# Mutating a minibinder against a PTS system IIA component

The target is the PTS system IIA component from Lachnospiraceae, or possibly one domain of it.

Target sequence: MVGVLIISHGTLCKGLVDSVSMVAGDIEQSKCISLLPGQEPGEFRETVTKALEALDTGMGVLVLTDLLGGTPFNTIAMLSQEYTVSVITGMNMAMGICTALQREADMSLEELSNLAEAAGHDGIKRLGIQKRGAAE

Starting binder: GAASRARIRRGARLLRARLRTIVVMMKLVQRVIRENAGELSEQVVEGLEAILEDLAATMRSAFEDATAETDDEEEKAALRRVYDEVTPMAQ

Predicted complex (target, then binder):
């Protein structure tokens, strides 16, 4: 099964996992890793590397992360030269729900990545601005 | 052949997974409307209903895009069966 790694500045990744579990249950074969304040990039990279090795059963790892161009993203971009990964930035609960409920054992990294990315976009909606007394 | 049938099954599986995820979200929105009937303003209810319509339109677009990517009539039929299977679950 494709592994899932959820990484972020601070505890956003832990919050995402907690919230997804409330709606959809646990994300099997997953880990979350926080970039801590003041943490050296090399220390963070080592922790991420160990997680990738633990999660990769030979089918690669889908990485969900917070900020395009942030340290978590840059770390994975560099590691992508050595590990089979796919990276989606701007992570949200819809991506997590998709990976919790729709991931199948024989689903490829590309298939799971396309589903999670689509779910993330599909789940972003705006309820219009409401004004008190709009009916005048 | 075997390669064609495998491609068809993969395409159908991916569409089904995408549509089912949208249905999860549609059911959550429907629950908000149902459980808060009488407490929500008409304007808020209309906004939530518009979101449901947009999610339904996304399901239709996903189906249309998937069918447009193939000339194989057997594949189109499999995709149609998936769409017809999943969309009633959003009701």
């Amino acid at each position: 099964m494709v592994g899932v790694l959820i990484i972020s500045h601070g505890t956003l990744c832990k919050g995402l996992v907690d919230s997804v579990s409330m709606v959809a249950g646990d994300i099997e074969q997953s880990k979350c890793i926080s970039l801590l304040p003041g943490q050296e990039p090399g220390e963070f990279r080592e922790t991420v590397t160990k997680a990738l090795e633990a999660l990769d059963t030979g089918m690669g790892v889908l990485v969900l992360t917070d900020l395009l161009g942030g340290t978590p993203f840059n770390t994975i971009a560099m590691l992508s030269q050595e590990y089979t990964v796919s990276v989606i930035t701007g992570m949200n609960m819809a991506m997590g729900i998709c990976t919790a409920l729709q991931r199948e054992a024989d689903m490829s990294l590309e298939e799971l990545s396309n589903l999670a990315e689509a779910a993330g976009h599909d789940g972003i909606k705006r309820l219009g601005i409401q004004k008190r007394g709009a009916a005048e | 052949g075997a390669a064609s049938r495998a491609r068809i099954r993969r395409g159908a599986r991916l569409l089904r997974a995408r549509l089912r995820t949208i249905v999860v979200m549609m059911k959550l929105v429907q629950r908000v409307i149902r459980e808060n009937a009488g407490e929500l303003s008409e304007q808020v209810v209309e906004g939530l209903e518009a979101i449901l319509e947009d999610l339904a339109a996304t399901m239709r677009s996903a189906f249309e895009d998937a069918t447009a990517e193939t000339d194989d009539e057997e594949e189109k039929a499999a995709l149609r069966r998936v769409y017809d299977e999943v969309t009633p679950m959003a009701q």

All structures here are predicted, and each outcome comes from comparing computed interfaces, not from measurement.

## 1. Q43->N

Q43 sits in the binder's second helix. The starting design has no reliable placement on the target, so its contacts are unknown. Shortening this amide makes no appreciable predicted difference. The placement stays uncertain, and we keep the starting design.

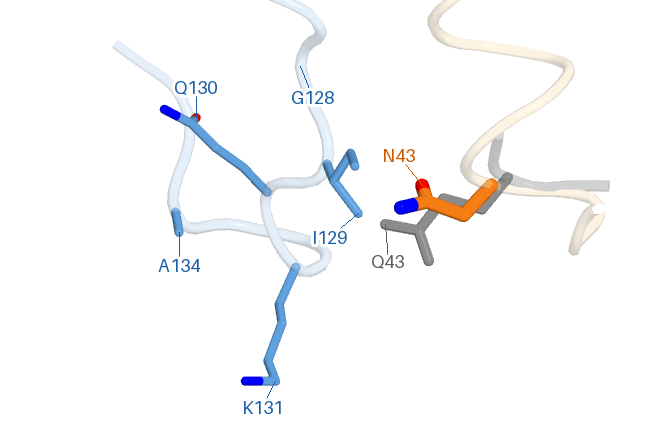
Q43->N, with the old side chain in gray, the new one in orange, and target residues including I129, Q130 and K131 in blue. Here and below, any dashes link polar atoms that lie close in one sampled model; the text follows the consensus of the predictions, so the two can differ.

## 2. L55->K

This mutation puts a positive charge in place of a second-helix leucine with no known partners. It is expected to hurt, and is dropped. Neither version docks convincingly, so contacts cannot tell us why.

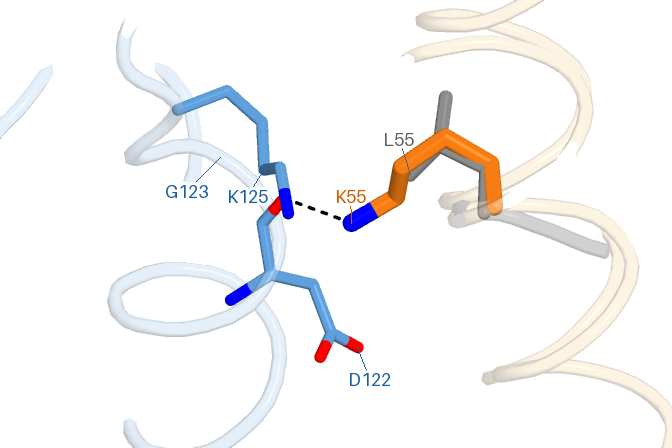
L55->K beside target D122, G123 and K125.

## 3. R18->H + I51->W

Here rings replace R18 in the binder's first helix and I51 in its second, neither with assignable contacts. The pair gives a predicted loss. The binding mode remains unresolved, and either mutation could be responsible.

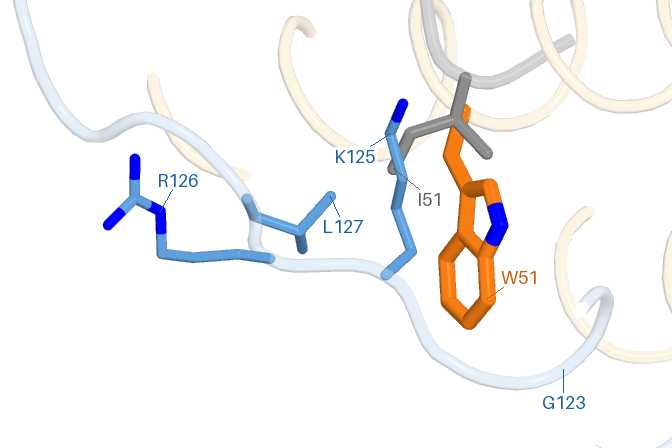
I51->W with target K125, R126 and L127.

## 4. R13->N + R18->H

Two first-helix arginines, their partners unknown, give way to shorter, largely neutral residues. Relative to the start, this is expected to hurt. No trustworthy complex emerges. R18->H is common to this loss and the previous one, which makes it a suspect, but it is not tested alone.

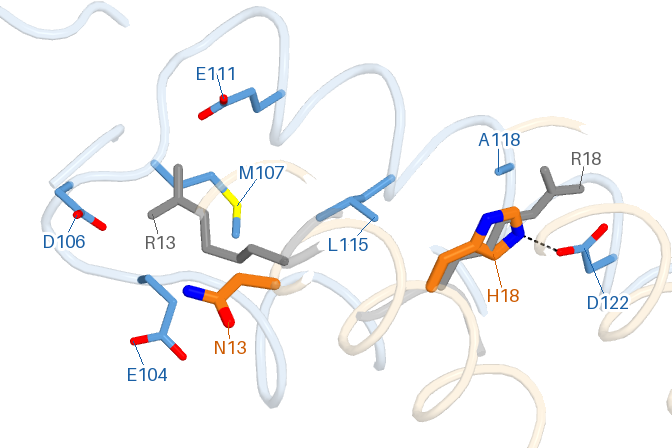
R13->N + R18->H, with target residues including E104, D106, E111 and D122.

## 5. L55->W

The binder's L55, still without defined contacts, now becomes a large aromatic. The result is a large predicted gain, and this variant becomes the best design so far.

The binder now has a well-defined position, with W55 lying against target K125 and hydrogen bonding to the backbone of target D122. An indole offers both a flat face for lysine's aliphatic stem and an NH for a backbone carbonyl. That combination probably anchors the helix: leucine's side chain cannot donate a hydrogen bond, while lysine lacks the ring and may be repelled by target K125.

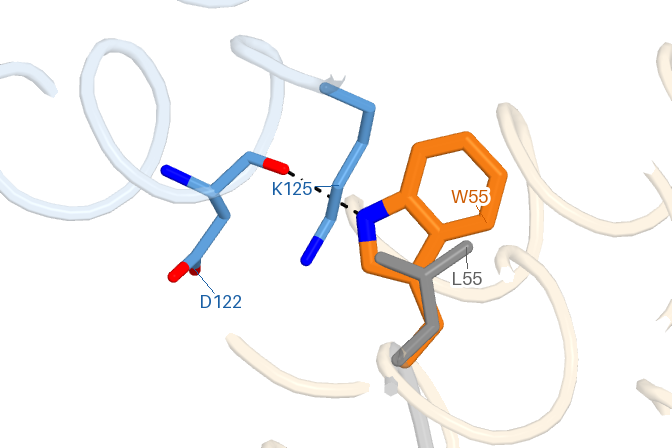
L55->W next to target D122 and K125.

## 6. A17->L + I51->V

In the W55 design, A17 on the first helix nestles against target Q102 and L115, while I51 on the second rests on target K125 and L127. Enlarging one and trimming the other brings a large predicted loss. The binder no longer docks reliably. Leucine may crowd a tight spot, or valine may leave a gap; this variant cannot separate the two.

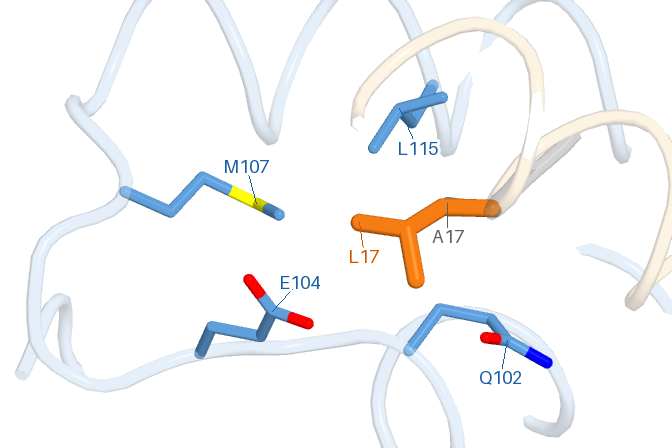
A17->L among target Q102, E104, M107 and L115.

## 7. T58->W

T58, a turn along the binder's helix from W55, only grazes target D122. Tryptophan here is expected to hurt badly. The defined binding mode disappears, plausibly because a second bulky ring cannot fit without disturbing the contacts of W55.

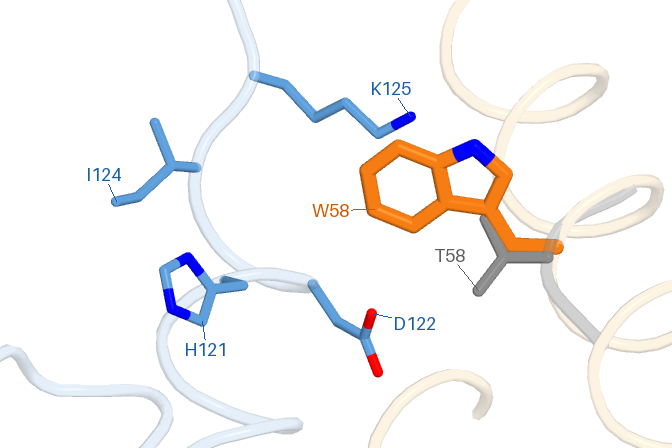
T58->W near target H121, D122, I124 and K125.

## 8. R20->K + T58->I

Both binder residues are peripheral: R20 on the first helix brushes target Q102, as T58 does target D122. The prediction is essentially unchanged, and the pair is not adopted.

K20 keeps the faint contact with Q102, and I58 lightly meets target D122 and K125. Elsewhere, binder L14 loses its packing against target L115. Neither new side chain seems to engage enough surface to add much.

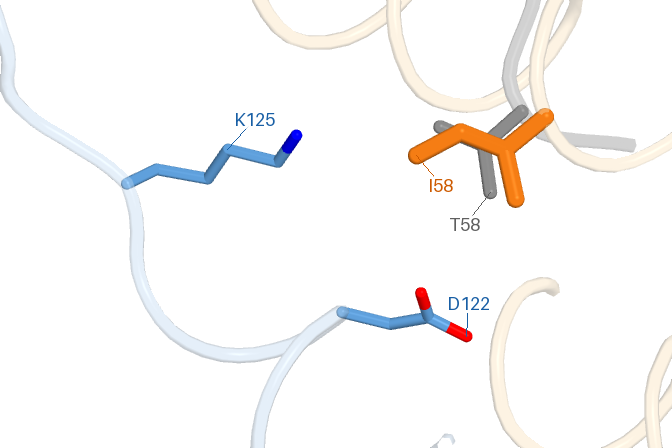
T58->I alongside target D122 and K125.

## 9. R20->F + T58->V

The same two binder residues, at the fringes of target Q102 and D122, now both turn hydrophobic. A predicted loss follows. F20 and V58 make the same glancing contacts as their predecessors, so the contacts do not explain it, and neither mutation can be singled out.

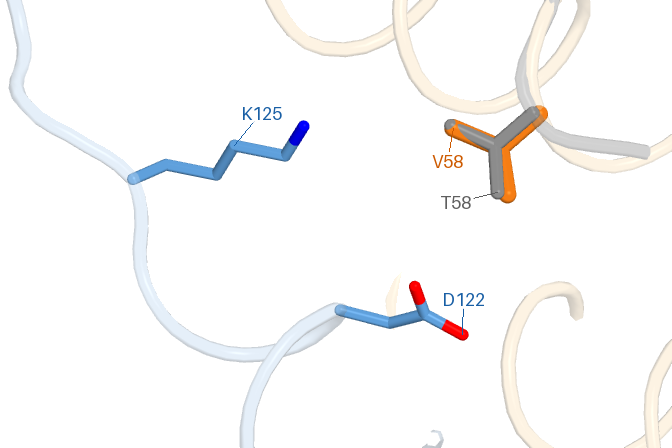
T58->V with target D122 and K125.

## 10. A17->D

This time the binder alanine that meets target Q102 and L115 changes alone. The predicted loss is large, and the binder's placement becomes uncertain again. A carboxylate would probably be costly to bury against leucine, and target E104 nearby may repel it. Together with the variant containing A17->L, this suggests a site suited to something both small and nonpolar.

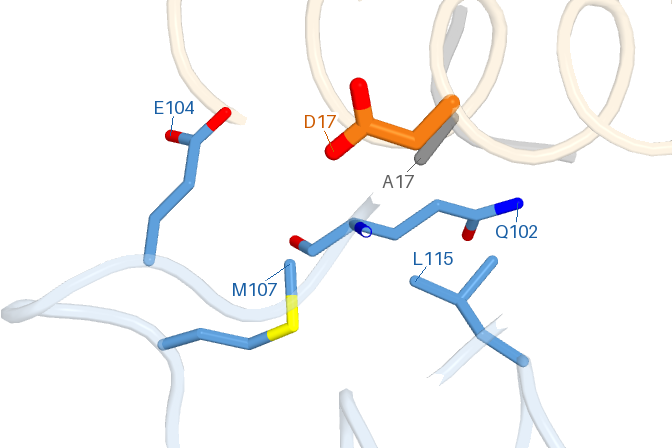
A17->D among target Q102, E104, M107 and L115.

## 11. V44->A

V44, in the binder's second helix, leans on target Q130 and hydrogen bonds to it through its own backbone. Cutting it back to alanine is neutral in the prediction, so valine stays. A44 loses both interactions and only skims target L127, which suggests that they contribute little.

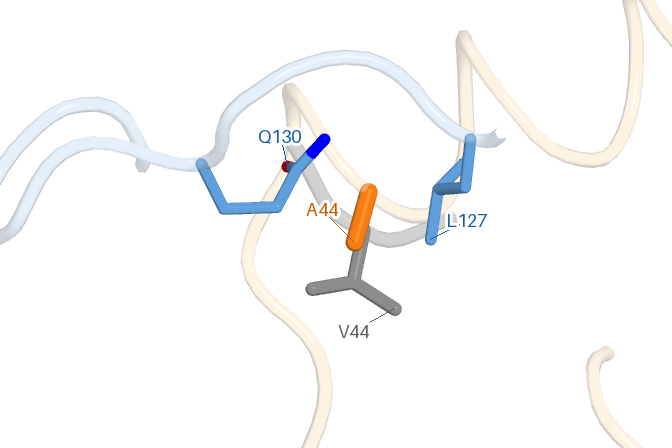
V44->A near target L127 and Q130.

## 12. M25->F

M25 on the binder's first helix lies over target D122 and G123. Phenylalanine is expected to help, and it joins W55 in the best design so far.

The ring preserves both contacts and also reaches target A94 and I97. Glycine leaves the target's helical backbone accessible, and a rigid, flat side chain probably covers that surface and the adjoining hydrophobic residues more fully than flexible methionine does.

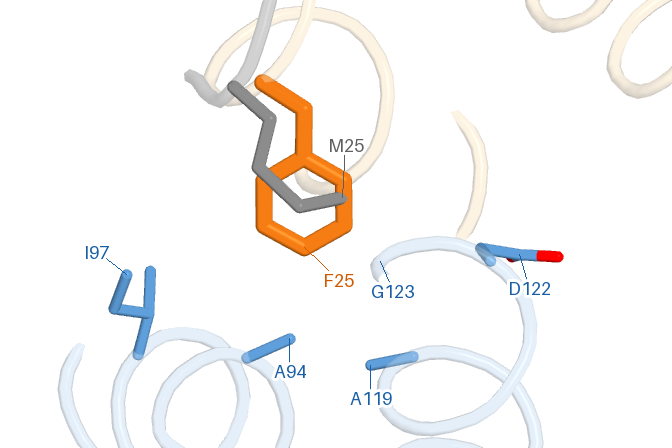
M25->F with target A94, I97, A119, D122 and G123.

## 13. R20->V

Binder R20 still makes only marginal contact with target Q102. Swapping it for valine yields neither a predicted gain nor a loss, and arginine is retained. V20 touches Q102 just as lightly, so length and positive charge both appear dispensable here.

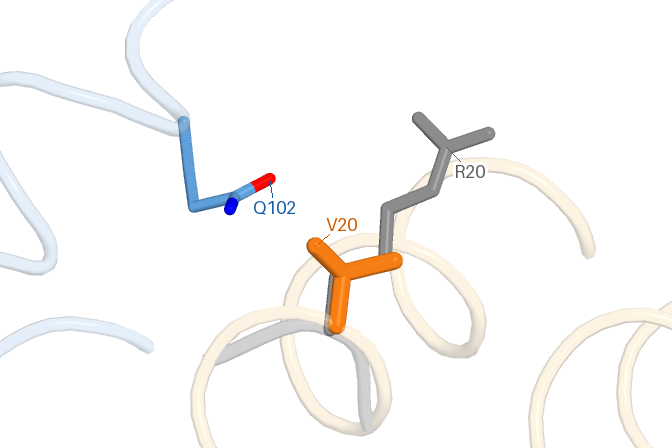
R20->V beside target Q102.

## 14. V24->F + R31->E

On the binder's first helix, V24 sits against target L101, while R31 has no consistent partner on the target. Together the mutations give a predicted gain, and both are carried forward.

F24 keeps L101 and extends to target V23 and I97, widening the hydrophobic contact beside binder F25. E31 makes no lasting contact. The added nonpolar burial is the likelier explanation, but the charge reversal comes with it and may also contribute.

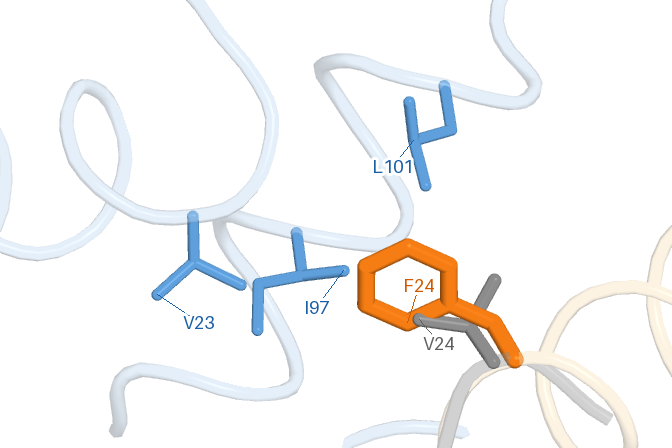
V24->F with target V23, I97 and L101.

## 15. E69->A

E69 lies far along the binder's second helix, without a stable target contact. Removing its charge leaves the prediction about where it was, so the mutation is set aside. A69 does not engage the target either, which probably explains the indifference.

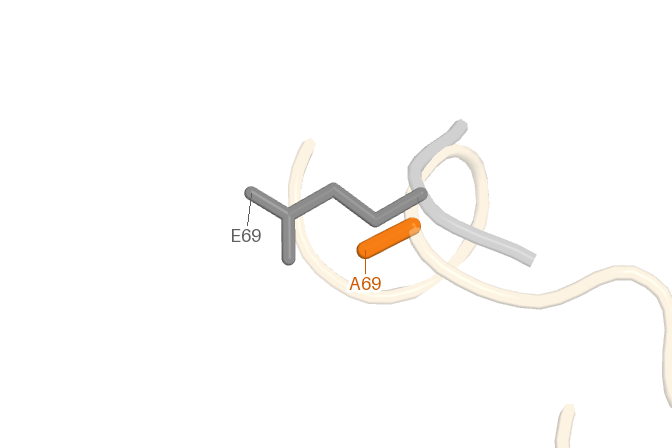
E69->A, with no target residue close enough to draw.

## 16. S4->R

S4, near the beginning of the binder's first helix, has no regular contact with the target. With arginine, predicted binding is much the same, and serine stays. Even this much longer side chain finds no steady partner, presumably because it lies outside the interface.

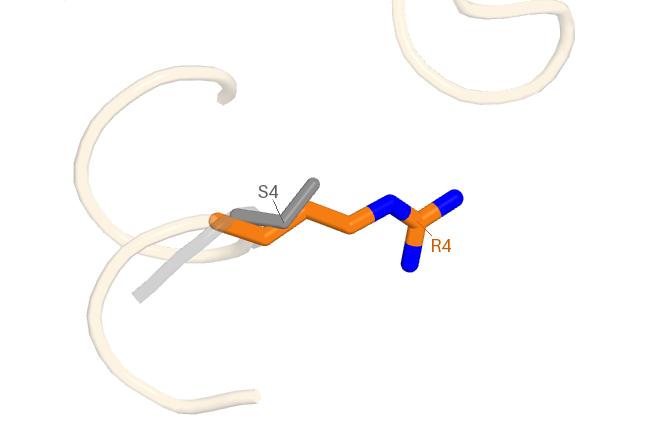
S4->R, with no target residue near enough to appear.

## 17. A56->R

A56 directly follows W55 in the binder but makes no persistent target contact. Arginine is expected neither to help nor to hurt, and is not kept. R56 also finds no partner. Successive helical residues point about a hundred degrees apart, so it probably faces away from the surface that W55 meets.

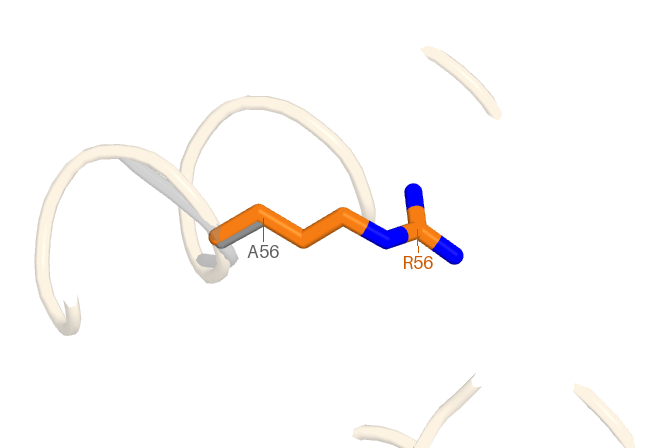
A56->R, with no target residue within drawing range.

## What the predictions favor

The best design overall carries V24->F + M25->F + R31->E + L55->W. It shows a large predicted gain over the start and has a confidently modelled interface.

Final binder: GAASRARIRRGARLLRARLRTIVFFMKLVQEVIRENAGELSEQVVEGLEAILEDWAATMRSAFEDATAETDDEEEKAALRRVYDEVTPMAQ

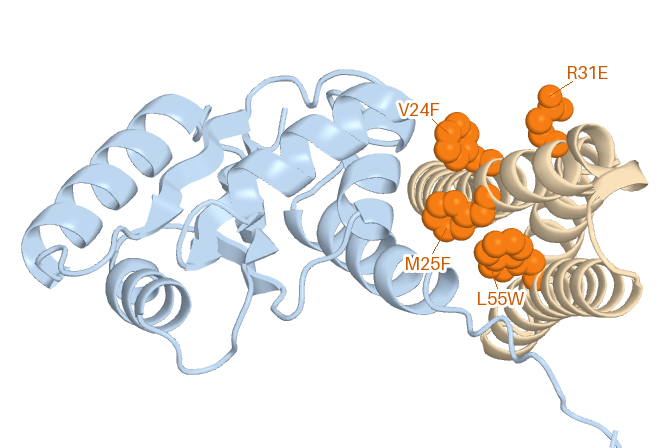
The final complex, with the target in pale blue, the binder in pale orange and side chains that differ from the start as orange spheres.

The predictions favor aromatic side chains at particular sites on two binder helices. On the second, tryptophan at 55 is the clearest preference, combining packing against target K125 with a hydrogen bond to the backbone of target D122. Binder D54 forms a salt bridge with that same lysine, aliphatic I51 and L48 cover target L127, and binder Q43 meets target Q130.

On the first helix, phenylalanine is favored at 25 and probably at 24, together covering the target's hydrophobic V23, A94, I97 and L101. Position 17 appears to need a small nonpolar residue. Binder L14, T21 and I22 add packing against target L115, C98 and D122, respectively. Arginines complement the acidic surface: binder R13 forms salt bridges with target E104, D106 and E111, and binder R18 with target D122, though neither arginine is tested alone.

The predictions argue against aspartate, and possibly bulk generally, at binder position 17, lysine at 55 and tryptophan at 58. Replacing R13, R18 or I51, or combining F20 with V58, also looks risky, on the evidence of paired mutations only. The single mutations tried at 4, 20, 44, 56 and 69 offer little either way.